# Designing a minibinder against an ABM domain-containing protein

Target, an ABM domain-containing protein (possibly one domain of it): MTYVSISALAFPRGIEAEIEKRFAERKKAVDAAPGFESFELLRPVEGEDRYLVVTRWDSQANYEKWDATRNPDAHTEDSKRGMSVEVSGFELVQHDE

Starting minibinder: SPILDIDVKALTDAQAKRLGRIQKRLFRQVQRQLRRIDRPEARAAAAGPLTPAAKRRFDRQLAPYERVLNRLALQIFDVMLALGILN

The predicted pose of the binder on its target:
Amino acid sequence: MTYVSISALAFPRGIEAEIEKRFAERKKAVDAAPGFESFELLRPVEGEDRYLVVTRWDSQANYEKWDATRNPDAHTEDSKRGMSVEVSGFELVQHDE
Amino acid sequence: SPILDIDVKALTDAQAKRLGRIQKRLFRQVQRQLRRIDRPEARAAAAGPLTPAAKRRFDRQLAPYERVLNRLALQIFDVMLALGILN
């Protein structure tokens, strides 16, 4: 079952362009991971104030293998004013085209 | 940025630990800057709505601290990219 990981990024206002540039220039190491399907970056417009990094995987198991190969200190500090990352996981139960 | 040139899959344990120490130090500096912003903001909120002139003065007083905060946030972001947190 397709697994969706969403990372919600909070950072100080006024650096949006610099953040988006850094994402555009990233190495894309995740693209080579087994089971990786897509990467999307969402800019907040309404209802959510954080950027969302959305990745899709052919299974939760393949996401977890990729997540485990990253540096063990890859997780960030707790949410604080200024800068934070929160990660949530989902199963894709319906997709209509 | 030299941090963005680091290949996450090529990091040694020593390099990863050094980046973690840099990140922890940067987070401490962010907290210091936030305290310098939070007190004036709390006072302004307690005083109620500001006139446009008073708001411009307040914004100028905070601008140096906000610039430092923004620079620190970008440095933390670069460390997070190097550690593979955001990709």
């Amino acid at each position: 079952m397709t697994y969706v990981s969403i990372s919600a990024l909070a950072f100080p206002r006024g650096i949006e362009a610099e953040i988006e540039k850094r994402f555009a220039e990233r190495k894309k190491a995740v693209d080579a991971a087994p089971g990786f399907e897509s990467f999307e970056l969402l800019r907040p417009v309404e209802g959510e104030d954080r950027y969302l990094v959305v990745t899709r995987w052919d299974s939760q198991a393949n996401y977890e293998k990729w997540d485990a190969t990253r540096n063990p200190d890859a997780h960030t500090e707790d949410s604080k004013r200024g800068m934070s990352v929160e990660v949530s996981g989902f199963e894709l139960v319906q997709h209509d085209e | 940025s030299p941090i963005l040139d680091i290949d996450v899959k090529a990091l040694t344990d020593a390099q990863a630990k050094r980046l973690g120490r840099i990140q922890k130090r940067l987070f401490r500096q962010v907290q210091r800057q936030l305290r310098r912003i939070d007190r004036p903001e709390a006072r302004a909120a307690a005083a109620g709505p500001l006139t446009p002139a008073a708001k411009r003065r307040f914004d100028r007083q905070l601008a140096p601290y906000e610039r430092v905060l923004n620079r620190l946030a970008l440095q933390i972001f670069d460390v997070m990219l190097a550690l593979g947190i955001l990709n």

## The site

The target offers a greasy patch ringed by charge. Ile15, Ile19 and Phe23 lie on a helix, with Leu9, Phe11, Met83 and Val85 nearby. Around them are basic residues (Arg22, Arg70, Lys80, Arg81) and acidic ones (Glu18, Asp73, Glu77, Asp78).

The binder meets this site with two helices and a C-terminal tail. In helix 1, Phe27 rests against target Glu77 and Met83, while Asp38 and Glu41 form salt bridges with target Arg81. In helix 2, Leu74 and Phe77 cover the greasy patch and Asp78 pairs with target Arg22. The tail, from Gly84 onward, runs past target Arg70.

All structures and effects here are computed, the effects from interface scores; no experiment has tested them. Each step is compared with the working design, the best-ranked version so far.

## I85D

This substitution replaces a greasy tail residue with an acidic one, and it ranks worse than the starting design. Ile85 lies against target Ala74 and Thr76, and its backbone hydrogen-bonds to target Arg70. With Asp85 the binder is no longer placed reliably, so the new contacts cannot be read. Losing a greasy side chain beside Ala74 may contribute. The working design is unchanged.

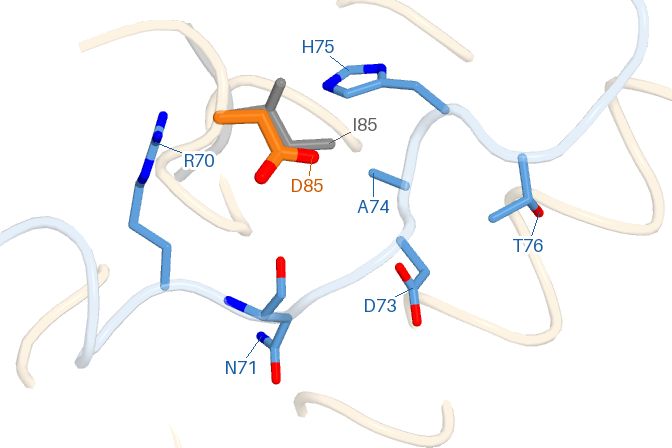
I85D in close-up, with the old side chain gray, the new one orange and target residues, including Arg70, Ala74 and Thr76, in blue. These views use one predicted model apiece and draw its polar contacts as dashes; some don't hold up in repeat predictions, and the text doesn't count them.

## L74E

Here a leucine in the middle of helix 2 becomes glutamate, and the result scores below the working design. Leu74 nestles among target Ile15, Glu18, Ile19 and Arg22. The model with Glu74 gives no dependable placement. A likely reason is that a charged side chain suits the greasy neighbours poorly and adds a second negative charge near Glu18. Leu74 stays.

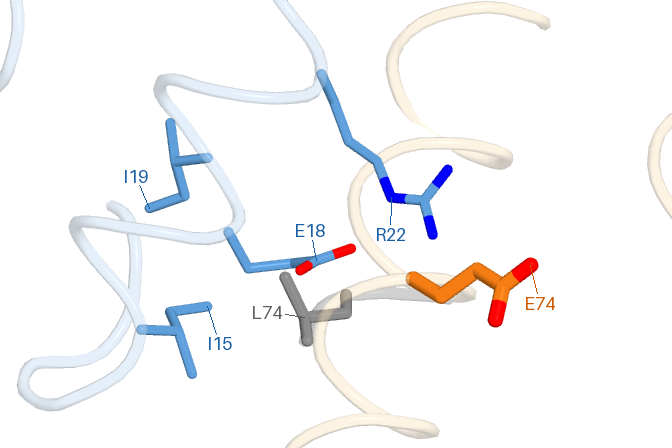
L74E in close-up, beside target Ile15, Glu18, Ile19 and Arg22.

## M80K

This step puts a lysine in place of a methionine late in helix 2, and it outperforms the starting design in silico by a wide margin. Met80 touches target Thr76, Met83 and Val85. Lys80 keeps the contacts with Met83 and Val85 and adds salt bridges to target Asp73 and Asp78. The gain plausibly comes from placing a positive charge near two acids while the chain's carbons still cover the greasy residues. M80K is carried forward.

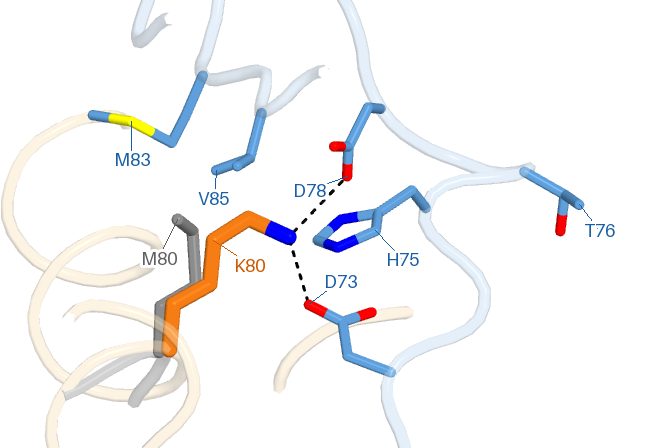
M80K in close-up, with target Asp73, Asp78, Met83 and Val85 among the residues drawn.

## L69W

Leucine 69, at the helix 2 edge of the interface, becomes tryptophan, for a large predicted loss. Leu69 sits against target Pro12. With Trp69 the predicted placement becomes unreliable, so no new contact can be trusted. The much larger side chain may simply not fit in the space beside Pro12. Leu69 is kept.

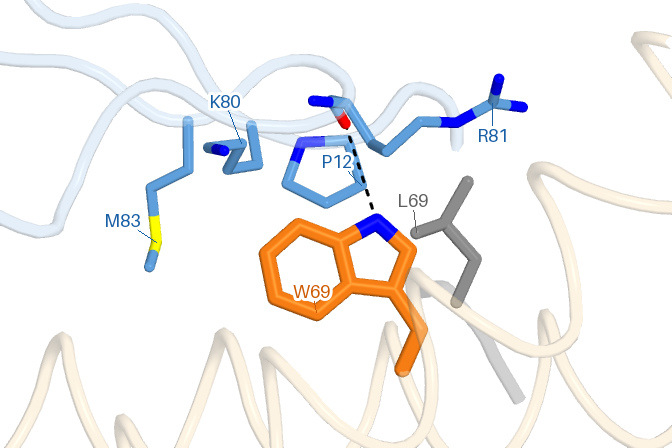
L69W in close-up, near target Pro12, Lys80, Arg81 and Met83.

## I85D, on the current working design

The same tail substitution, now alongside Lys80, ranks level with the working design. Ile85 leans on target Asp73 and its backbone bonds to target Arg70. Asp85 keeps that backbone bond and shifts its packing to target Ala74. Because the anchoring bond comes from the backbone, the side chain may matter less here. Lys80 is the only difference from the first attempt, but the contacts do not show why it would make Asp85 tolerable. Ile85 remains for now.

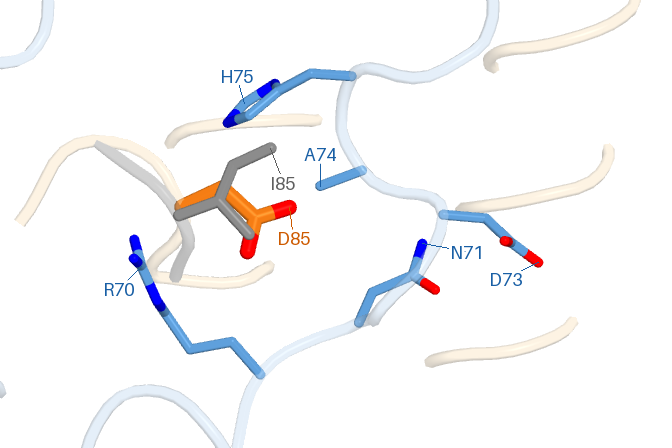
I85D in close-up, with target Arg70, Asp73, Ala74 and His75 among the residues drawn.

## N70L + D78G + N87R

Three substitutions arrive together, two in helix 2 and one in the tail, and the combination scores far below the working design. Asn70 hydrogen-bonds through its side chain to the backbone of target Arg13 and touches Ile15; Asp78 forms a salt bridge with target Arg22; Asn87 rests against target Val30. None of the replacements is placed dependably. Leucine and glycine cannot supply the polar or charged side-chain contacts they replace, which fits the loss, but the step cannot divide the blame. All three are dropped.

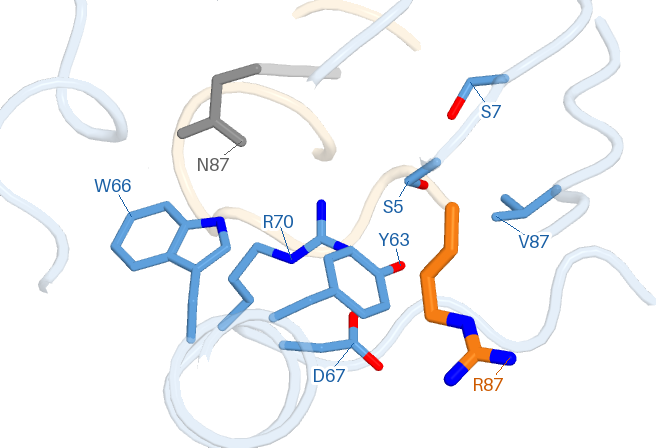
N87R laid onto the earlier design's pose, near target Tyr63, Trp66, Asp67 and Arg70.

## F77L

Phenylalanine 77, central in helix 2, becomes the smaller leucine, and the ranking hardly moves. Phe77 covers target Leu9, Ile19, Arg22, Phe23 and Met83. Leu77 holds on to Ile19, Arg22 and Phe23, gives up Leu9 and Met83, and reaches Phe11. Leucine is still greasy enough to cover most of the patch, which may explain the even result. The working design keeps Phe77.

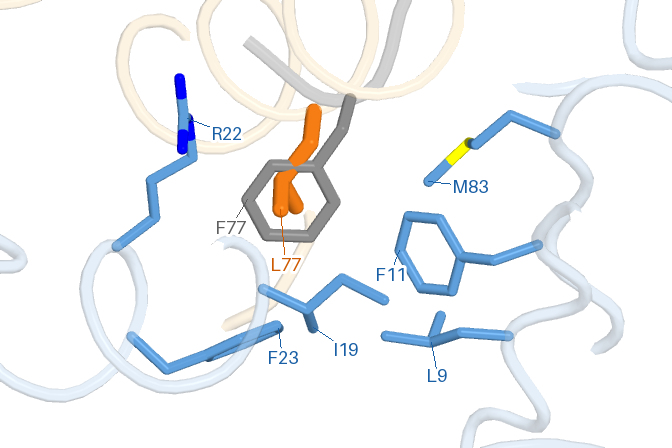
F77L in close-up, over target Phe11, Ile19, Arg22, Phe23 and Met83.

## F77I

At the same position, isoleucine ranks worse than the working design. Ile77 touches target Phe11, Arg22 and Met83 but loses Leu9, Ile19 and Phe23. Leucine, equally greasy, kept Ile19 and Phe23, so side-chain shape seems to count here as well as greasiness. Helix 1 also loosens in the model, with Lys24 and Val30 each losing a target contact. Phe77 stays.

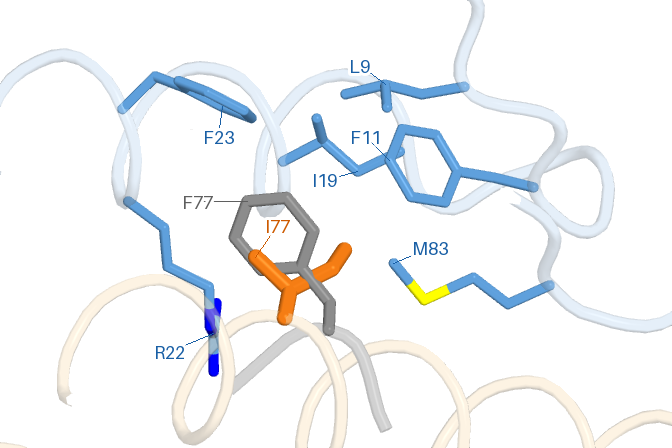
F77I in close-up, over target Phe11, Ile19, Arg22, Phe23 and Met83.

## F27H + N70D + N87W

This step changes one residue in each helix and one in the tail, and together they underperform the working design in silico. His27 gains hydrogen bonds to target Glu77 and Asp78 but loses Phe27's contacts with Ser79 and Met83. Asp70 still touches Ile15 but no longer bonds to the backbone of Arg13. Trp87 gathers many contacts, including target Phe23, Phe39 and Trp66, while neighbouring Leu86 loses Leu9 and Phe23. The new contacts evidently do not make up for the losses, though which substitution costs most is unknown. None is adopted.

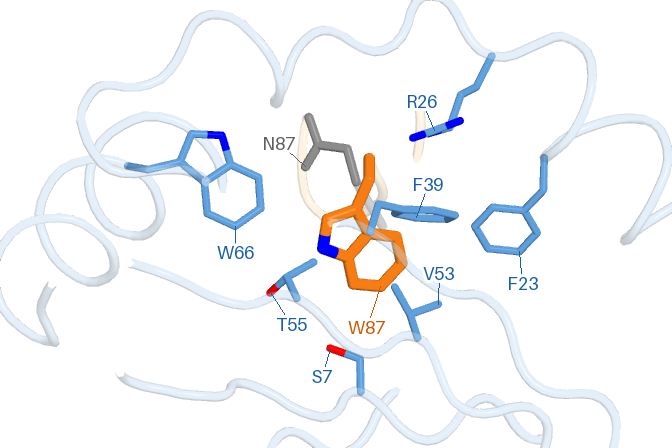
N87W in close-up, among target Phe23, Phe39, Val53 and Trp66.

## L34N + F77L + I85D

A new helix 1 substitution joins two seen before, and the trio ranks better than the working design. Leu34 only rests against target Arg81. Asn34 hydrogen-bonds through its side chain to the backbone of target Lys80 and to Arg81, and its own backbone also bonds to Arg81. Leu77 covers Phe11, Ile19, Arg22, Phe23 and Met83, and the backbone of Asp85 now bonds to both Arg70 and His75. Since F77L and I85D each ranked level alone, the polar Asn34 is a plausible source of the gain, but it was never tried by itself. All three are carried forward.

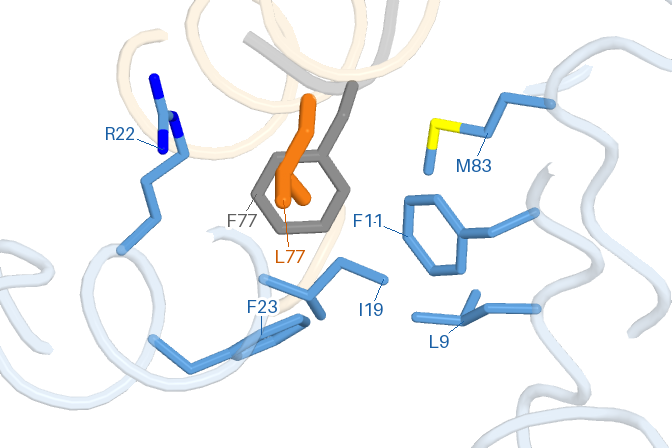
F77L in close-up, over target Phe11, Ile19, Arg22, Phe23 and Met83.

## L77S

Leucine 77 becomes serine, and the predicted loss is large. Where Leu77 covers five target residues, Ser77 makes only faint contact with Phe11, Ile19 and Met83. A small polar side chain probably leaves the greasy patch uncovered. Binder Lys80 also loses its contact with target His75. Leu77 stays.

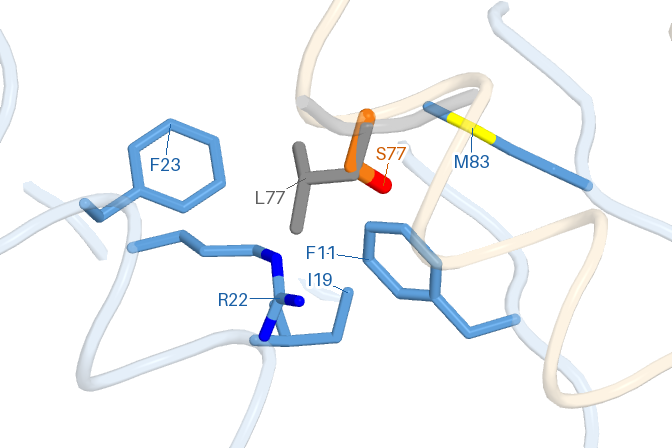
L77S in close-up, over target Phe11, Ile19, Arg22, Phe23 and Met83.

## Q23E

Glutamine 23 in helix 1 becomes glutamate, and the design scores about the same. Neither side chain has a lasting contact with the target, so the added negative charge has no close partner to help or hinder. The working design keeps Gln23.

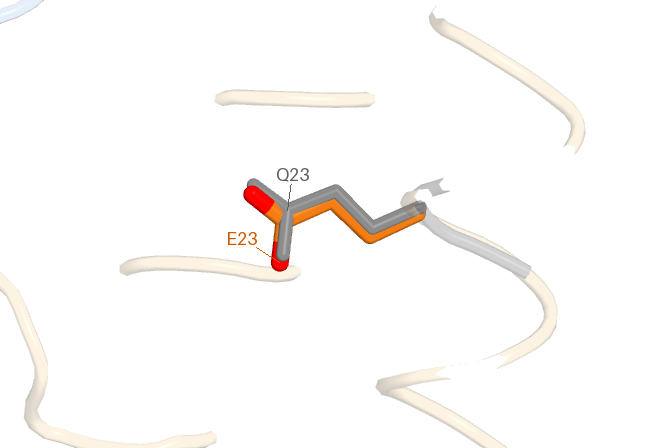
Q23E in close-up, with no target residue near enough to be drawn.

## D13P

Aspartate 13, also in helix 1, becomes proline, with no real change in rank. This position too lies away from the target before and after, so the interface has little reason to respond. Asp13 is retained.

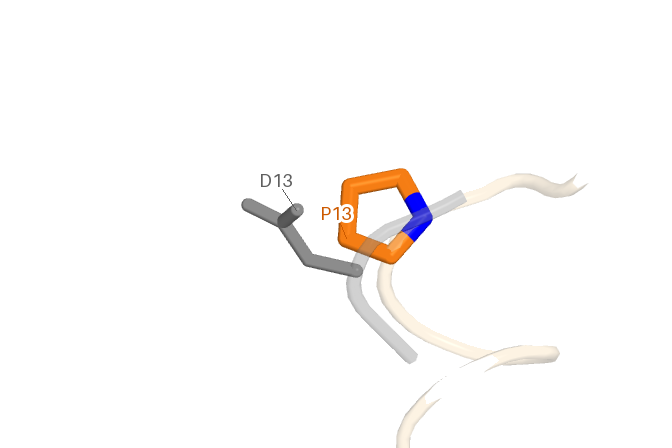
D13P in close-up, with no target residue near enough to be drawn.

## L74E + I76R + D85A

Two helix 2 substitutions and one in the tail are made together, and the result ranks worse than the working design. Glu74 keeps Leu74's neighbours and pairs with target Arg22, but it also sits close to the like-charged Glu18. Arg76 adds hydrogen bonds to Ser79 and to the backbone of Glu77 and Met83. Ala85 keeps the backbone bond to Arg70 but loses the one to His75, and binder Lys80 loses His75 too. The crowding of negative charge at Glu18 may weigh against the gains, but the three effects cannot be separated. The working design stands.

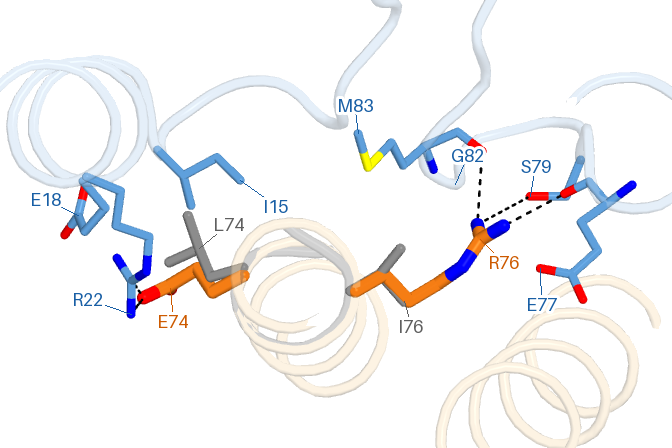
L74E and I76R in close-up, near target Glu18, Arg22, Glu77, Ser79 and Met83.

## L81W

Leucine 81, near the end of helix 2, becomes tryptophan, and the design scores below its parent. Leu81 touches target Arg22, Phe23 and Arg26; Trp81 keeps the last two only. Nearby, Ala82 loses its backbone bond to target Lys27, and Leu86 loses Phe23 and His75. The extra bulk may be disturbing the start of the tail. Leu81 remains.

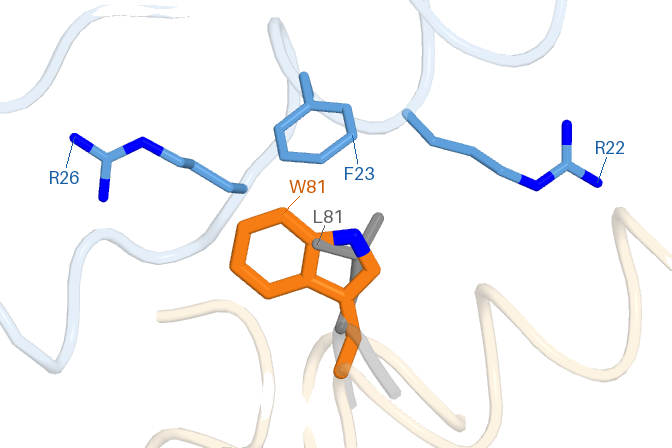
L81W in close-up, beside target Arg22, Phe23 and Arg26.

## K24E + F27Q + L74I

Two helix 1 substitutions and one in helix 2 combine to give a worse ranking. Lys24 has only slight contact with target Asp73 and Glu77, and Glu24 has none that lasts. Gln27 keeps little of Phe27's packing against Glu77, Asp78 and Ser79. Ile74 touches the same residues as Leu74, so its contacts do not point to a cause. Lost aromatic packing at 27 fits the result but is not isolated. None is adopted.

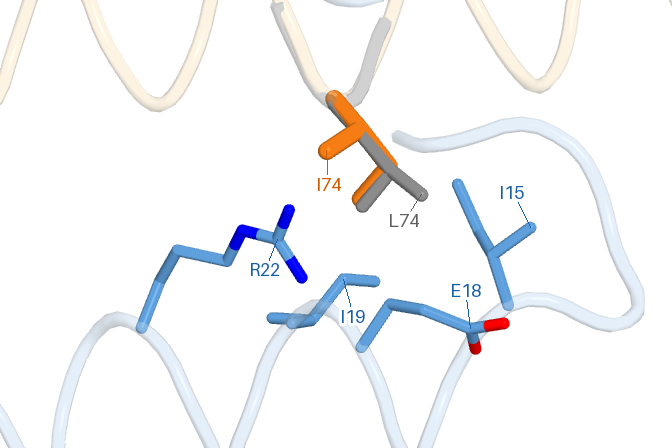
L74I in close-up, beside target Ile15, Glu18, Ile19 and Arg22.

## The final design

The best-ranked design carries L34N, M80K, F77L and I85D, and it ranks far above the start: SPILDIDVKALTDAQAKRLGRIQKRLFRQVQRQNRRIDRPEARAAAAGPLTPAAKRRFDRQLAPYERVLNRLALQILDVKLALGDLN

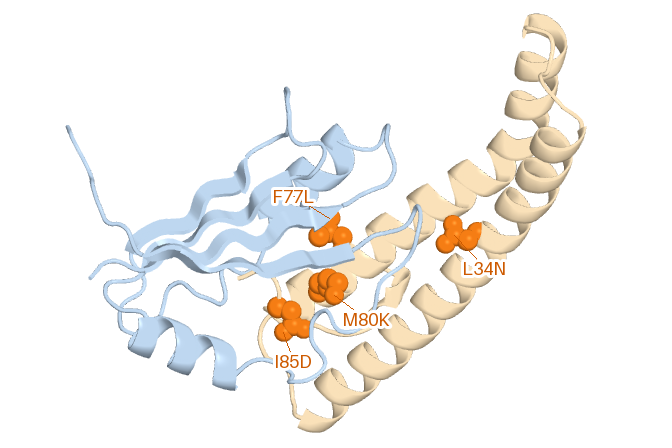
The whole final complex, target pale blue and binder pale orange, with the side chains that differ from the start as orange spheres.

## What this target wants from a binder

The predictions favor a greasy centre on helix 2. Position 77 needs a side chain that covers Ile19, Arg22 and Phe23: Phe and Leu rank alike, Ile worse and Ser far worse. Position 74 favors Leu; Glu fails alone and again in company, while Ile is untested by itself. Leu also serves best at 69 and 81, where Trp ranks worse.

Around that centre, charge and polarity should match the target. Lysine at 80 is the clearest single gain. It first pairs with Asp73 and Asp78, although in the final model it contacts His75, Met83 and Val85 instead. Asn34 bonds to the Lys80–Arg81 stretch of the target, and Asp38 and Glu41 form salt bridges there, so polar or acidic side chains look suitable on that part of helix 1. Keeping Phe27, Asn70 and Asp78 is prudent, though their replacements were tried only in combinations.

In the tail, the backbone bond to Arg70 seems to matter more than the side chain at 85, where Asp is acceptable once Lys80 is present. Asn87 is best left alone, since Arg and Trp appeared only in losing combinations. Positions 13 and 23 face away from the target and offer little leverage. Above all, the predictions caution against polar side chains over the greasy patch, extra bulk at 69 or 81, and counting contacts as if each new one were a gain.